Q: What is the starting design, and how does it sit?

A: It is an antibody Fv against bacterial thioredoxin. All structures and binding outcomes here are computed, not measured.

Q: The target sequence is: MSFITTYCSHCFTRNRLPVTHIDTSAKCGRCKALLFSQTPCLGKADNFDTLINSDIPVVVDFWASWCGPCQQFAPVFHEVAHELEPRMRFVKVDTEQQSTIAARYAIRSIPTLMVFKQGKLVNQINGSLPKSMFKQWLEQFMDV

The starting Fv is: VH: QVQLQQSDAELVKPGASVKISCKASGYSPDLLFIHWVKQKPEQGLEWIGYILDDVRLIKYNEKFKGKATLTADKSSSTAYMQLNSLTSEDSAVYFCKMATSSYWGQGTTLTVSS VL: DIVMTQSQKFMSTSLGNRVSVTCKASQNIGDDVAWFQQKPGQSPKTLIYSASYRYSGVPDRFTGSGSGTDFTLTINNVQSEDLAEYFCQQYHTEPRTFGGGTKLEIK

Modelled complex:
């Protein structure tokens, strides 16, 4: 039986569960909340390493409130999170509030989309995508 | 699980304004992506607009521009809709909903008495 | 604006039967359709998103299907608590628009 480890959307505790139990009804073993909220999590200094250290692929949207293209993309990111989680995990990082994270990944333009697996950066796009192209890009990182 | 609690029913005179609140509680209070919907028995459901608070994006159905003003207060996890220059056509039940949740607010009945 | 048409305003059925509620979009909207249930005197509840995915807690007798312009909500093994009005909504293009509703009556 194959197992995966990923974070809880509510308390960020790492959960280990069989691949056959990965669905929208799964509960966190610690806090008993839904493990997958189907909404983006806010990436911050105190949780970012936990969020990207996931066997389920994690896409991170680096953004700022002054960024017009970031604002236009935000509804798309939220909608795709609702449609695709738990096949992907979704994280937003406000680069104005999280300058240490932005510096670590050398964020020089926004929006920037980065995909992580098991803490490792596996792909990125500088800019945003229309909804259908964003979903198509993410599908290459999903195992099933 | 996120729950939405709306303010109580309002009875108001034509020309007045009203501010309806929608308080989110439960999980995931950091992100307010709140839609507002108008329901009249014979006219069905109409989408008024949404507020996506994290990027300060507000979108309106063109029909409701100037009629409705959407705001949010992160510290109280509350979204607001103000309706201005009220007429009898504004009498309806108004719902808030999370974009990603199956649950809607309980509704706020507005009666504009001429 | 994208028009969502529910051609049947009323449907009547018996307990245990299968019923299908249809919704047609005025243009291709992919799978950007949600289905709502509103019981008498209650607020709506979303059943289906992305044309075919159920929200957590929605009984599996509710299924959604379709893509493009033609969408169907199927209720298998109809129960007495399924007495409600059913609406489709598109969220492909703003303004987001609703179908006119289909009232389900149980004999």
């Amino acid at each position: 039986m194959s197992f995966i480890t990923t974070y809880c959307s509510h308390c960020f505790t790492r959960n280990r569960l069989p691949v056959t139990h990965i669905d929208t009804s799964a509960k966190c073993g610690r806090c008993k909340a839904l493990l997958f909220s189907q909404t983006p999590c806010l990436g911050k200094a105190d949780n970012f390493d936990t969020l990207i250290n996931s066997d389920i692929p994690v896409v991170v949207d680096f953004w700022a409130s002054w960024c017009g293209p970031c604002q236009q993309f935000a509804p798309v990111f939220h909608e795709v999170a609702h449609e695709l989680e738990p096949r992907m995990r979704f994280v937003k990082v406000d680069t104005e509030q999280q300058s240490t994270i932005a510096a670590r990944y050398a964020i020089r333009s926004i929006p920037t989309l980065m995909v992580f697996k098991q803490g490792k950066l596996v792909n990125q796009i500088n800019g945003s995508l229309p909804k259908s192209m964003f979903k198509q890009w993410l599908e290459q990182f999903m195992d099933v | 699980q996120v729950q939405l609690q709306q303010s109580d029913a309002e009875l108001v005179k034509p020309g007045a304004s009203v501010k309806i609140s929608c308080k989110a509680s439960g999980y995931s209070p950091d992100l307010l992506f709140i839609h507002w919907v108008k329901q009249k028995p014979e006219q069905g459901l109409e989408w008024i607009g949404y507020i996506l608070d994290d990027v300060r994006l507000i979108k309106y159905n063109e029909k409701f521009k100037g009629k409705a003003t959407l705001t949010a207060d992160k510290s109280s996890s509350t979204a607001y809709m103000q309706l201005n220059s009220l007429t009898s056509e504004d009498s309806a039940v108004y719902f808030c909903k999370m974009a990603t949740s199956s649950y809607w607010g309980q509704g706020t009945t507005l009666t504009v008495s001429s | 604006d994208i028009v969502m048409t529910q051609s049947q305003k009323f449907m009547s059925t018996s307990l245990g039967n299968r019923v299908s509620v249809t919704c047609k979009a005025s243009q291709n909207i992919g799978d950007d359709v949600a289905w709502f249930q509103q019981k008498p005197g209650q607020s709506p509840k979303t059943l289906i998103y992305s044309a075919s995915y159920r929200y957590s807690g929605v009984p599996d007798r509710f299924t959604g299907s379709g893509s493009g312009t033609d969408f169907t909500l199927t209720i298998n093994n109809v129960q007495s608590e399924d007495l409600a009005e059913y609406f489709c909504q598109q969220y492909h293009t703003e303004p987001r628009t609703f179908g006119g509703g289909t009232k389900l009556e149980i004999k």

Which residues meet?

A: Numbering is sequential along each chain, and residues without VH or VL belong to the target. VH CDR-H1 and CDR-H2 cover Leu42, Trp63 and the helix carrying Ala74, Pro75 and His78. VL faces Glu79, His82, Glu83 and Lys131.

Q: What's the binding outcome of VH Arg56 to Gly with VL Tyr91 to Arg?

A: A large predicted reduction. VH Arg56 only grazes Gln71, while VL Tyr91, in CDR-L3, hydrogen-bonds to Glu83. Arginine might suit that acid, but the candidate has no reliable pose, so the cause is unclear.

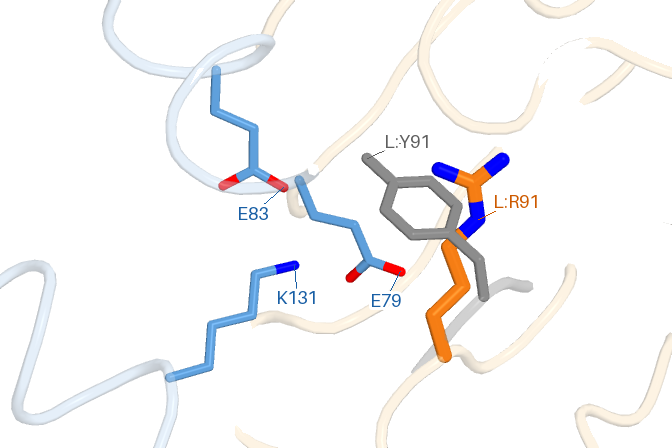
VL Tyr91 to Arg near Glu79, Glu83 and Lys131, with the old side chain gray, the new one orange and target residues blue. These views use one predicted model apiece and draw its polar contacts as dashes; the text counts only contacts that most of the models share.

Q: Do VH Leu31 to Arg and VL Asp31 to Gly damage the interface?

A: Yes, predicted binding suffers badly. VH Leu31 rests on Pro40, Leu42 and His78, and VL Asp31 skims Lys135. No dependable pose emerges, perhaps because a long, charged side chain suits that largely nonpolar patch poorly.

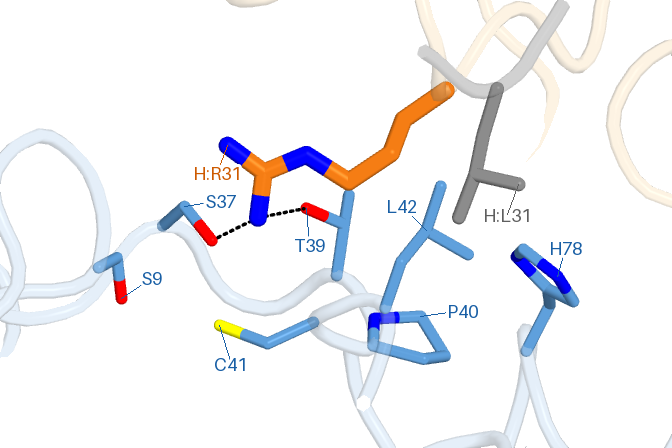
VH Leu31 to Arg near Pro40, Leu42 and His78.

Q: Describe the change in predicted affinity from VH Phe33 to Ala with VH Leu52 to Ile.

A: It falls steeply. Both original residues cover Pro75 and His78, and VH Leu52 also reaches Ala74. Removing a ring and shifting a branch may spoil that fit, though the candidate's pose is too uncertain to tell.

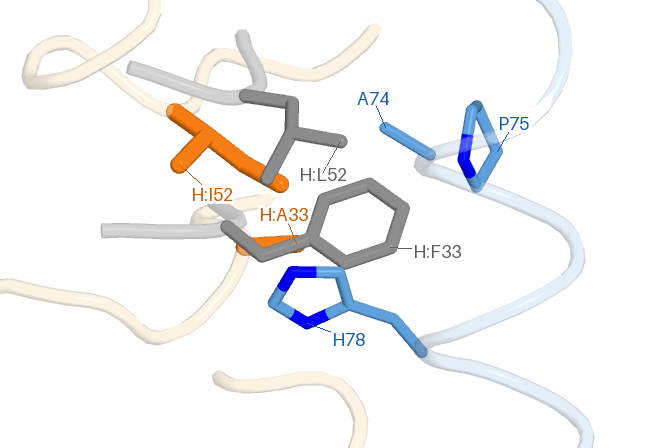
VH Phe33 to Ala and Leu52 to Ile, laid onto the earlier pose beside Ala74, Pro75 and His78.

Q: Is VH Tyr27 to Gln with VH Leu31 to Thr likely to strengthen binding?

A: Yes, predicted binding improves, making this the incumbent. In CDR-H1, VH Gln27 trades contact with His10 for Ala33 and a hydrogen bond to the Leu34 backbone. VH Thr31 keeps only His78, while VH Pro29 gains Thr39. The loop may settle better around the smaller residues.

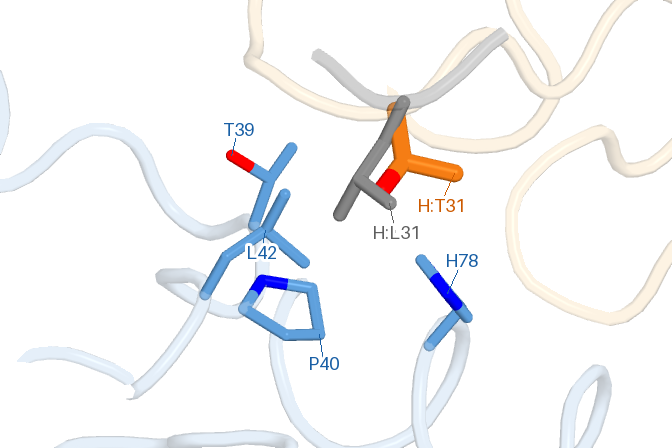
VH Leu31 to Thr near Thr39, Pro40, Leu42 and His78.

Q: How do VH Ser101 to Phe and VL Tyr55 to Asn affect the favourability of binding?

A: It is predicted to go up, and both mutations join the incumbent. VL Asn55 gives up the tyrosine's packing and hydrogen bond with His82. In CDR-H3, VH Phe101 lies against that histidine, which serine hardly reached, so one ring may be replacing another.

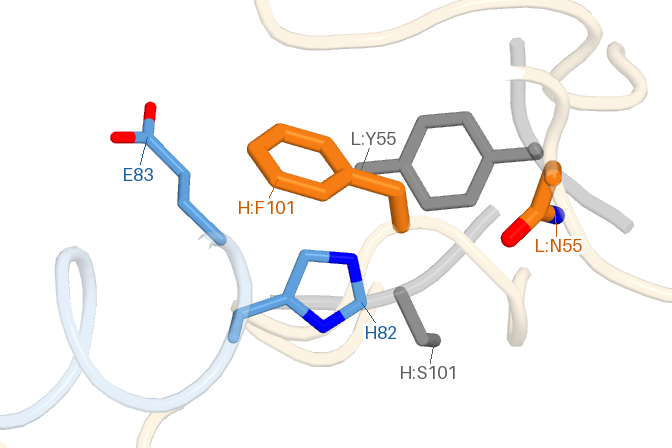
VH Ser101 to Phe and VL Tyr55 to Asn near His82 and Glu83.

Q: What comes of VH Asp30 to Gly, VH Phe33 to Leu, VH Leu57 to Phe and VL Ser56 to Pro?

A: A large reduction in predicted binding. In the incumbent, VH Asp30 meets Leu42, VH Phe33 and VH Leu57 cover Pro75, and VL Ser56 brushes Thr24 and Ser25. The candidate lacks a trustworthy pose, and no single mutation can be blamed.

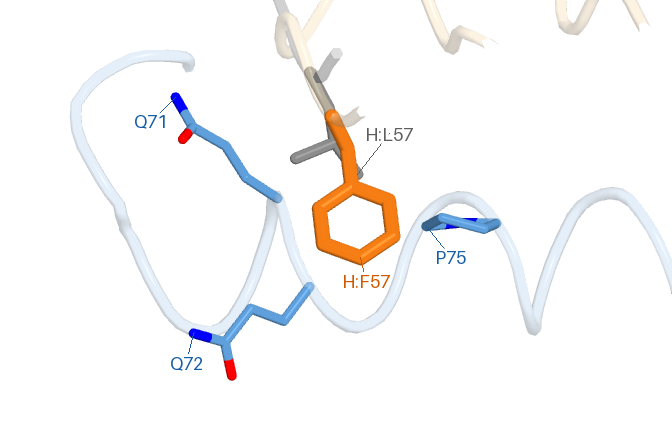
VH Leu57 to Phe near Gln71, Gln72 and Pro75.

Q: Do VH Thr31 to Leu and VH Phe101 to Thr harm the interface?

A: Yes, predicted binding suffers. VH Leu31 regains Leu42, but VH Thr101 scarcely reaches His82, and VL Ser50 loses a hydrogen bond to Glu83. Uncovering His82 may cost more than the leucine recovers.

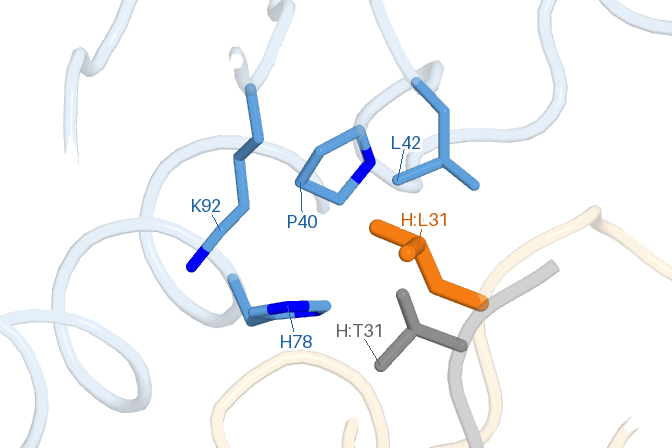
VH Thr31 to Leu near Pro40, Leu42, His78 and Lys92.

Q: How does predicted affinity change with VH Leu52 to Phe and VH Val55 to Asn?

A: It falls. In CDR-H2, VH Phe52 keeps the leucine's partners. VH Asn55 hydrogen-bonds to Gln71 but abandons Trp63 and Ala74, and neighbouring packing on Leu42 and Pro75 loosens. Polar bonds seem a poor substitute for valine's nonpolar fit.

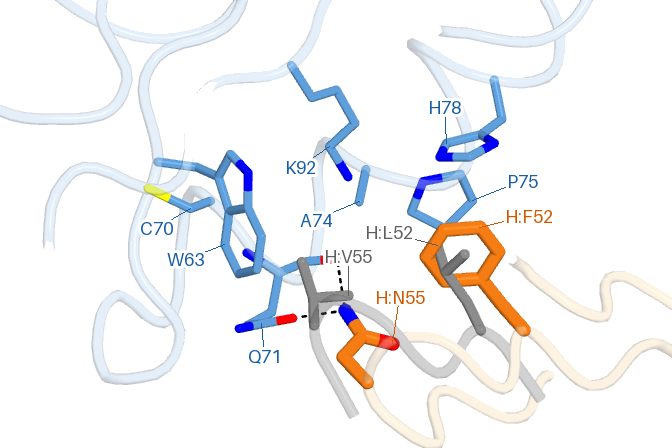
VH Val55 to Asn and Leu52 to Phe near Trp63, Gln71, Ala74 and Pro75.

Q: Is VH Tyr103 to Phe with VL Tyr91 to Leu likely to strengthen binding?

A: No, it is predicted to weaken it. VH Phe103 loses a marginal touch on Leu34. VL Leu91 neither packs against Glu79 nor hydrogen-bonds to Glu83, plausibly the greater loss, and VH Phe101 slips off His82.

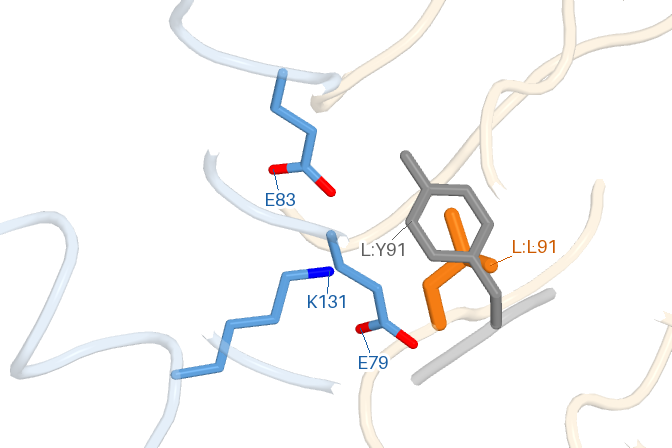
VL Tyr91 to Leu near Glu79, Glu83 and Lys131.

Q: How is the favourability of binding affected by VH Ser28 to Pro with VH Asp54 to Gln?

A: It drops sharply in the prediction. VH Pro28 adds only faint contact with Ser37 and Thr39. Neutral VH Gln54 still lies against Trp63 but forfeits the aspartate's salt bridge to Lys92 and hydrogen bond to His78, the likelier cause.

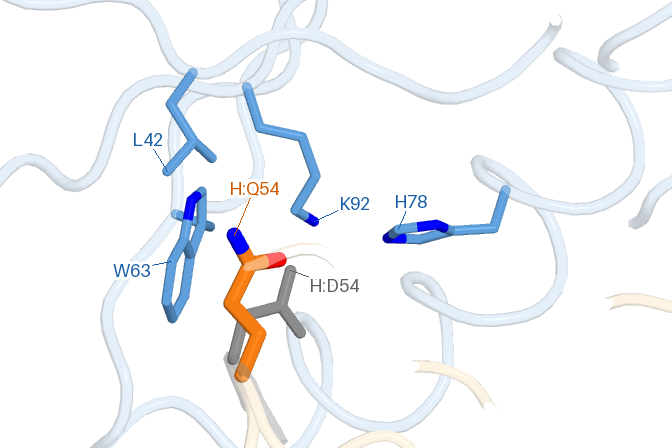
VH Asp54 to Gln near Trp63, His78 and Lys92.

Q: What's the outcome of VH Gln27 to Tyr, VH Ser28 to Pro, VH Ala99 to Leu and VL Tyr53 to Ser?

A: A predicted improvement, and all four enter the incumbent. VH Tyr27 keeps the incumbent's contacts with His10 and Ala33 and adds a hydrogen bond to the Cys31 backbone. VH Leu99, unlike alanine, reaches Glu79, and its backbone bonds to His82. These gains may outweigh VL Ser53 letting go of Arg87. VH Pro28 makes no lasting contact, but is evidently tolerated.

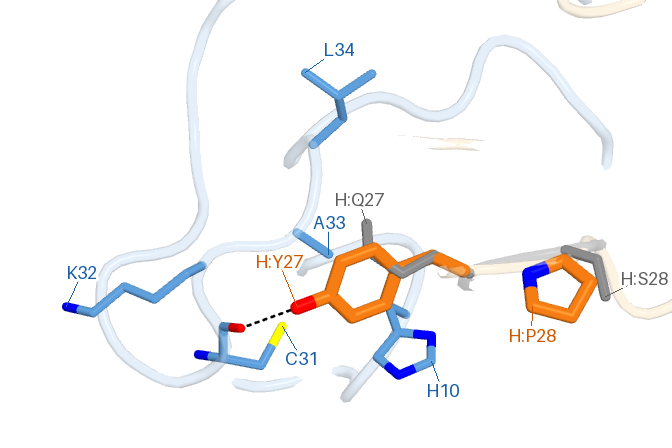
VH Gln27 to Tyr and Ser28 to Pro near His10, Cys31 and Ala33.

Q: Do VH Leu52 to Tyr and VL Asp32 to Met damage the interface?

A: Yes, predicted binding suffers severely. VH Tyr52 adds hydrogen bonds to His78 and Lys92, but VH Asp54 loses its bond to His78 and VH Val55 its bond to Gln71, suggesting crowding. VL Met32 removes a repulsion with Glu83, but also the salt bridge to Lys131.

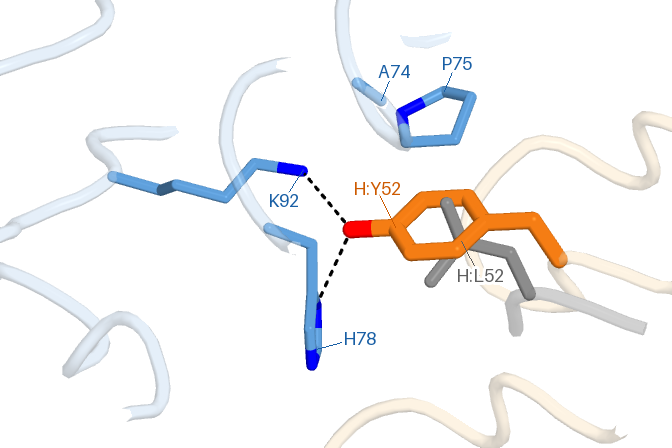
VH Leu52 to Tyr near Ala74, Pro75, His78 and Lys92.

Q: Describe the change in predicted affinity from four VH mutations: Tyr27 to Arg, Leu57 to Phe, Thr100 to Tyr and Ser102 to Leu.

A: It falls a long way. VH Arg27 loses His10, and VH Leu102 cannot make serine's hydrogen bond to His82. VH Tyr100 moves from Thr39 to His82, and VH Phe57 adds Gln71 and Gln72. These mixed changes do not readily explain so large a drop.

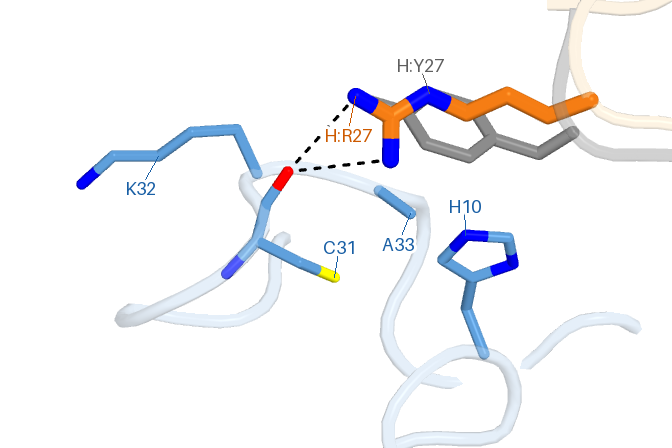
VH Tyr27 to Arg near His10, Cys31 and Ala33.

Q: Are VH Thr31 to Ala, VH Arg56 to Gln, VL Tyr49 to Leu and VL Tyr91 to Phe likely to strengthen binding?

A: No, they are predicted to weaken it. VH Ala31 draws back from His78, and VH Gln56 stays peripheral. Framework VL Leu49 loses the hydrogen bond to Gln38 and most packing on His82 and Glu83, while VL Phe91 lacks the hydroxyl for Glu83. The tyrosines plausibly matter most.

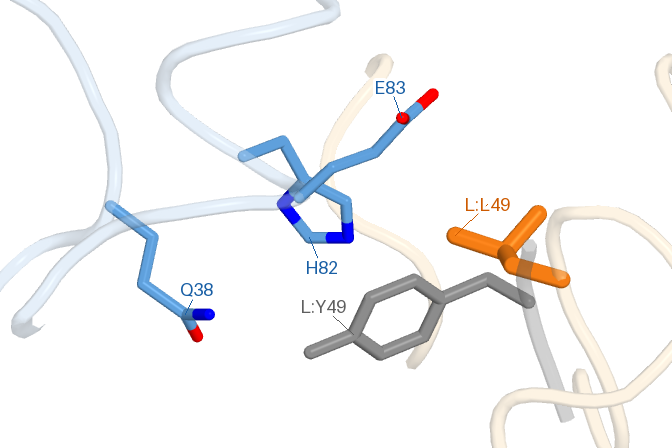
VL Tyr49 to Leu near Gln38, His82 and Glu83.

Q: Which design comes out best?

A: The incumbent carrying VH Pro28, Thr31, Leu99 and Phe101 with VL Ser53 and Asn55. It has a confident pose and is predicted to bind far better than the start.

Its sequence is: VH: QVQLQQSDAELVKPGASVKISCKASGYPPDTLFIHWVKQKPEQGLEWIGYILDDVRLIKYNEKFKGKATLTADKSSSTAYMQLNSLTSEDSAVYFCKMLTFSYWGQGTTLTVSS VL: DIVMTQSQKFMSTSLGNRVSVTCKASQNIGDDVAWFQQKPGQSPKTLIYSASSRNSGVPDRFTGSGSGTDFTLTINNVQSEDLAEYFCQQYHTEPRTFGGGTKLEIK

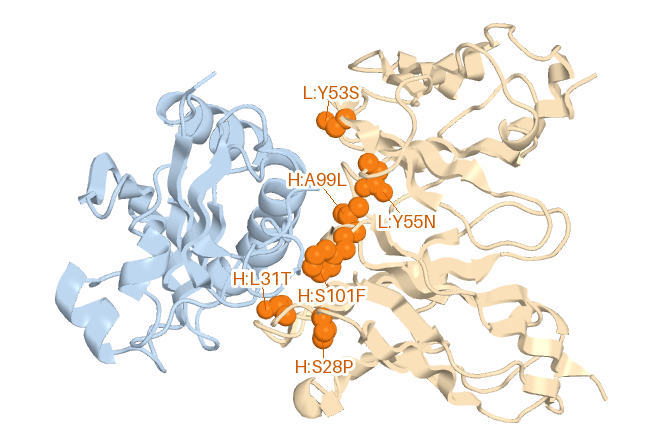
The final complex, with the target pale blue, the binder pale orange and side chains differing from the start as orange spheres.

Q: What does this target want from a binder?

A: The predictions favor nonpolar cover from Trp63 to His78, supplied by VH Phe33, Leu52, Val55 and Leu57, with compact VH Thr31 alongside. They favor charge pairs: VH Asp54 with Lys92, VL Asp32 with Lys131 and VL Arg96 with Glu79. Around His82 and Glu83, they favor VL Tyr49 and Tyr91 for their rings and hydroxyls, plus VH Leu99 and the small, polar VH Ser102. VH Phe101 ends up against Ser37 and Thr39.

Since the mutations come in groups, individual effects remain inferences. Still, the predictions argue against aromatics at VH 52, arginine at VH 31, neutralising the paired aspartates or replacing VL Tyr91.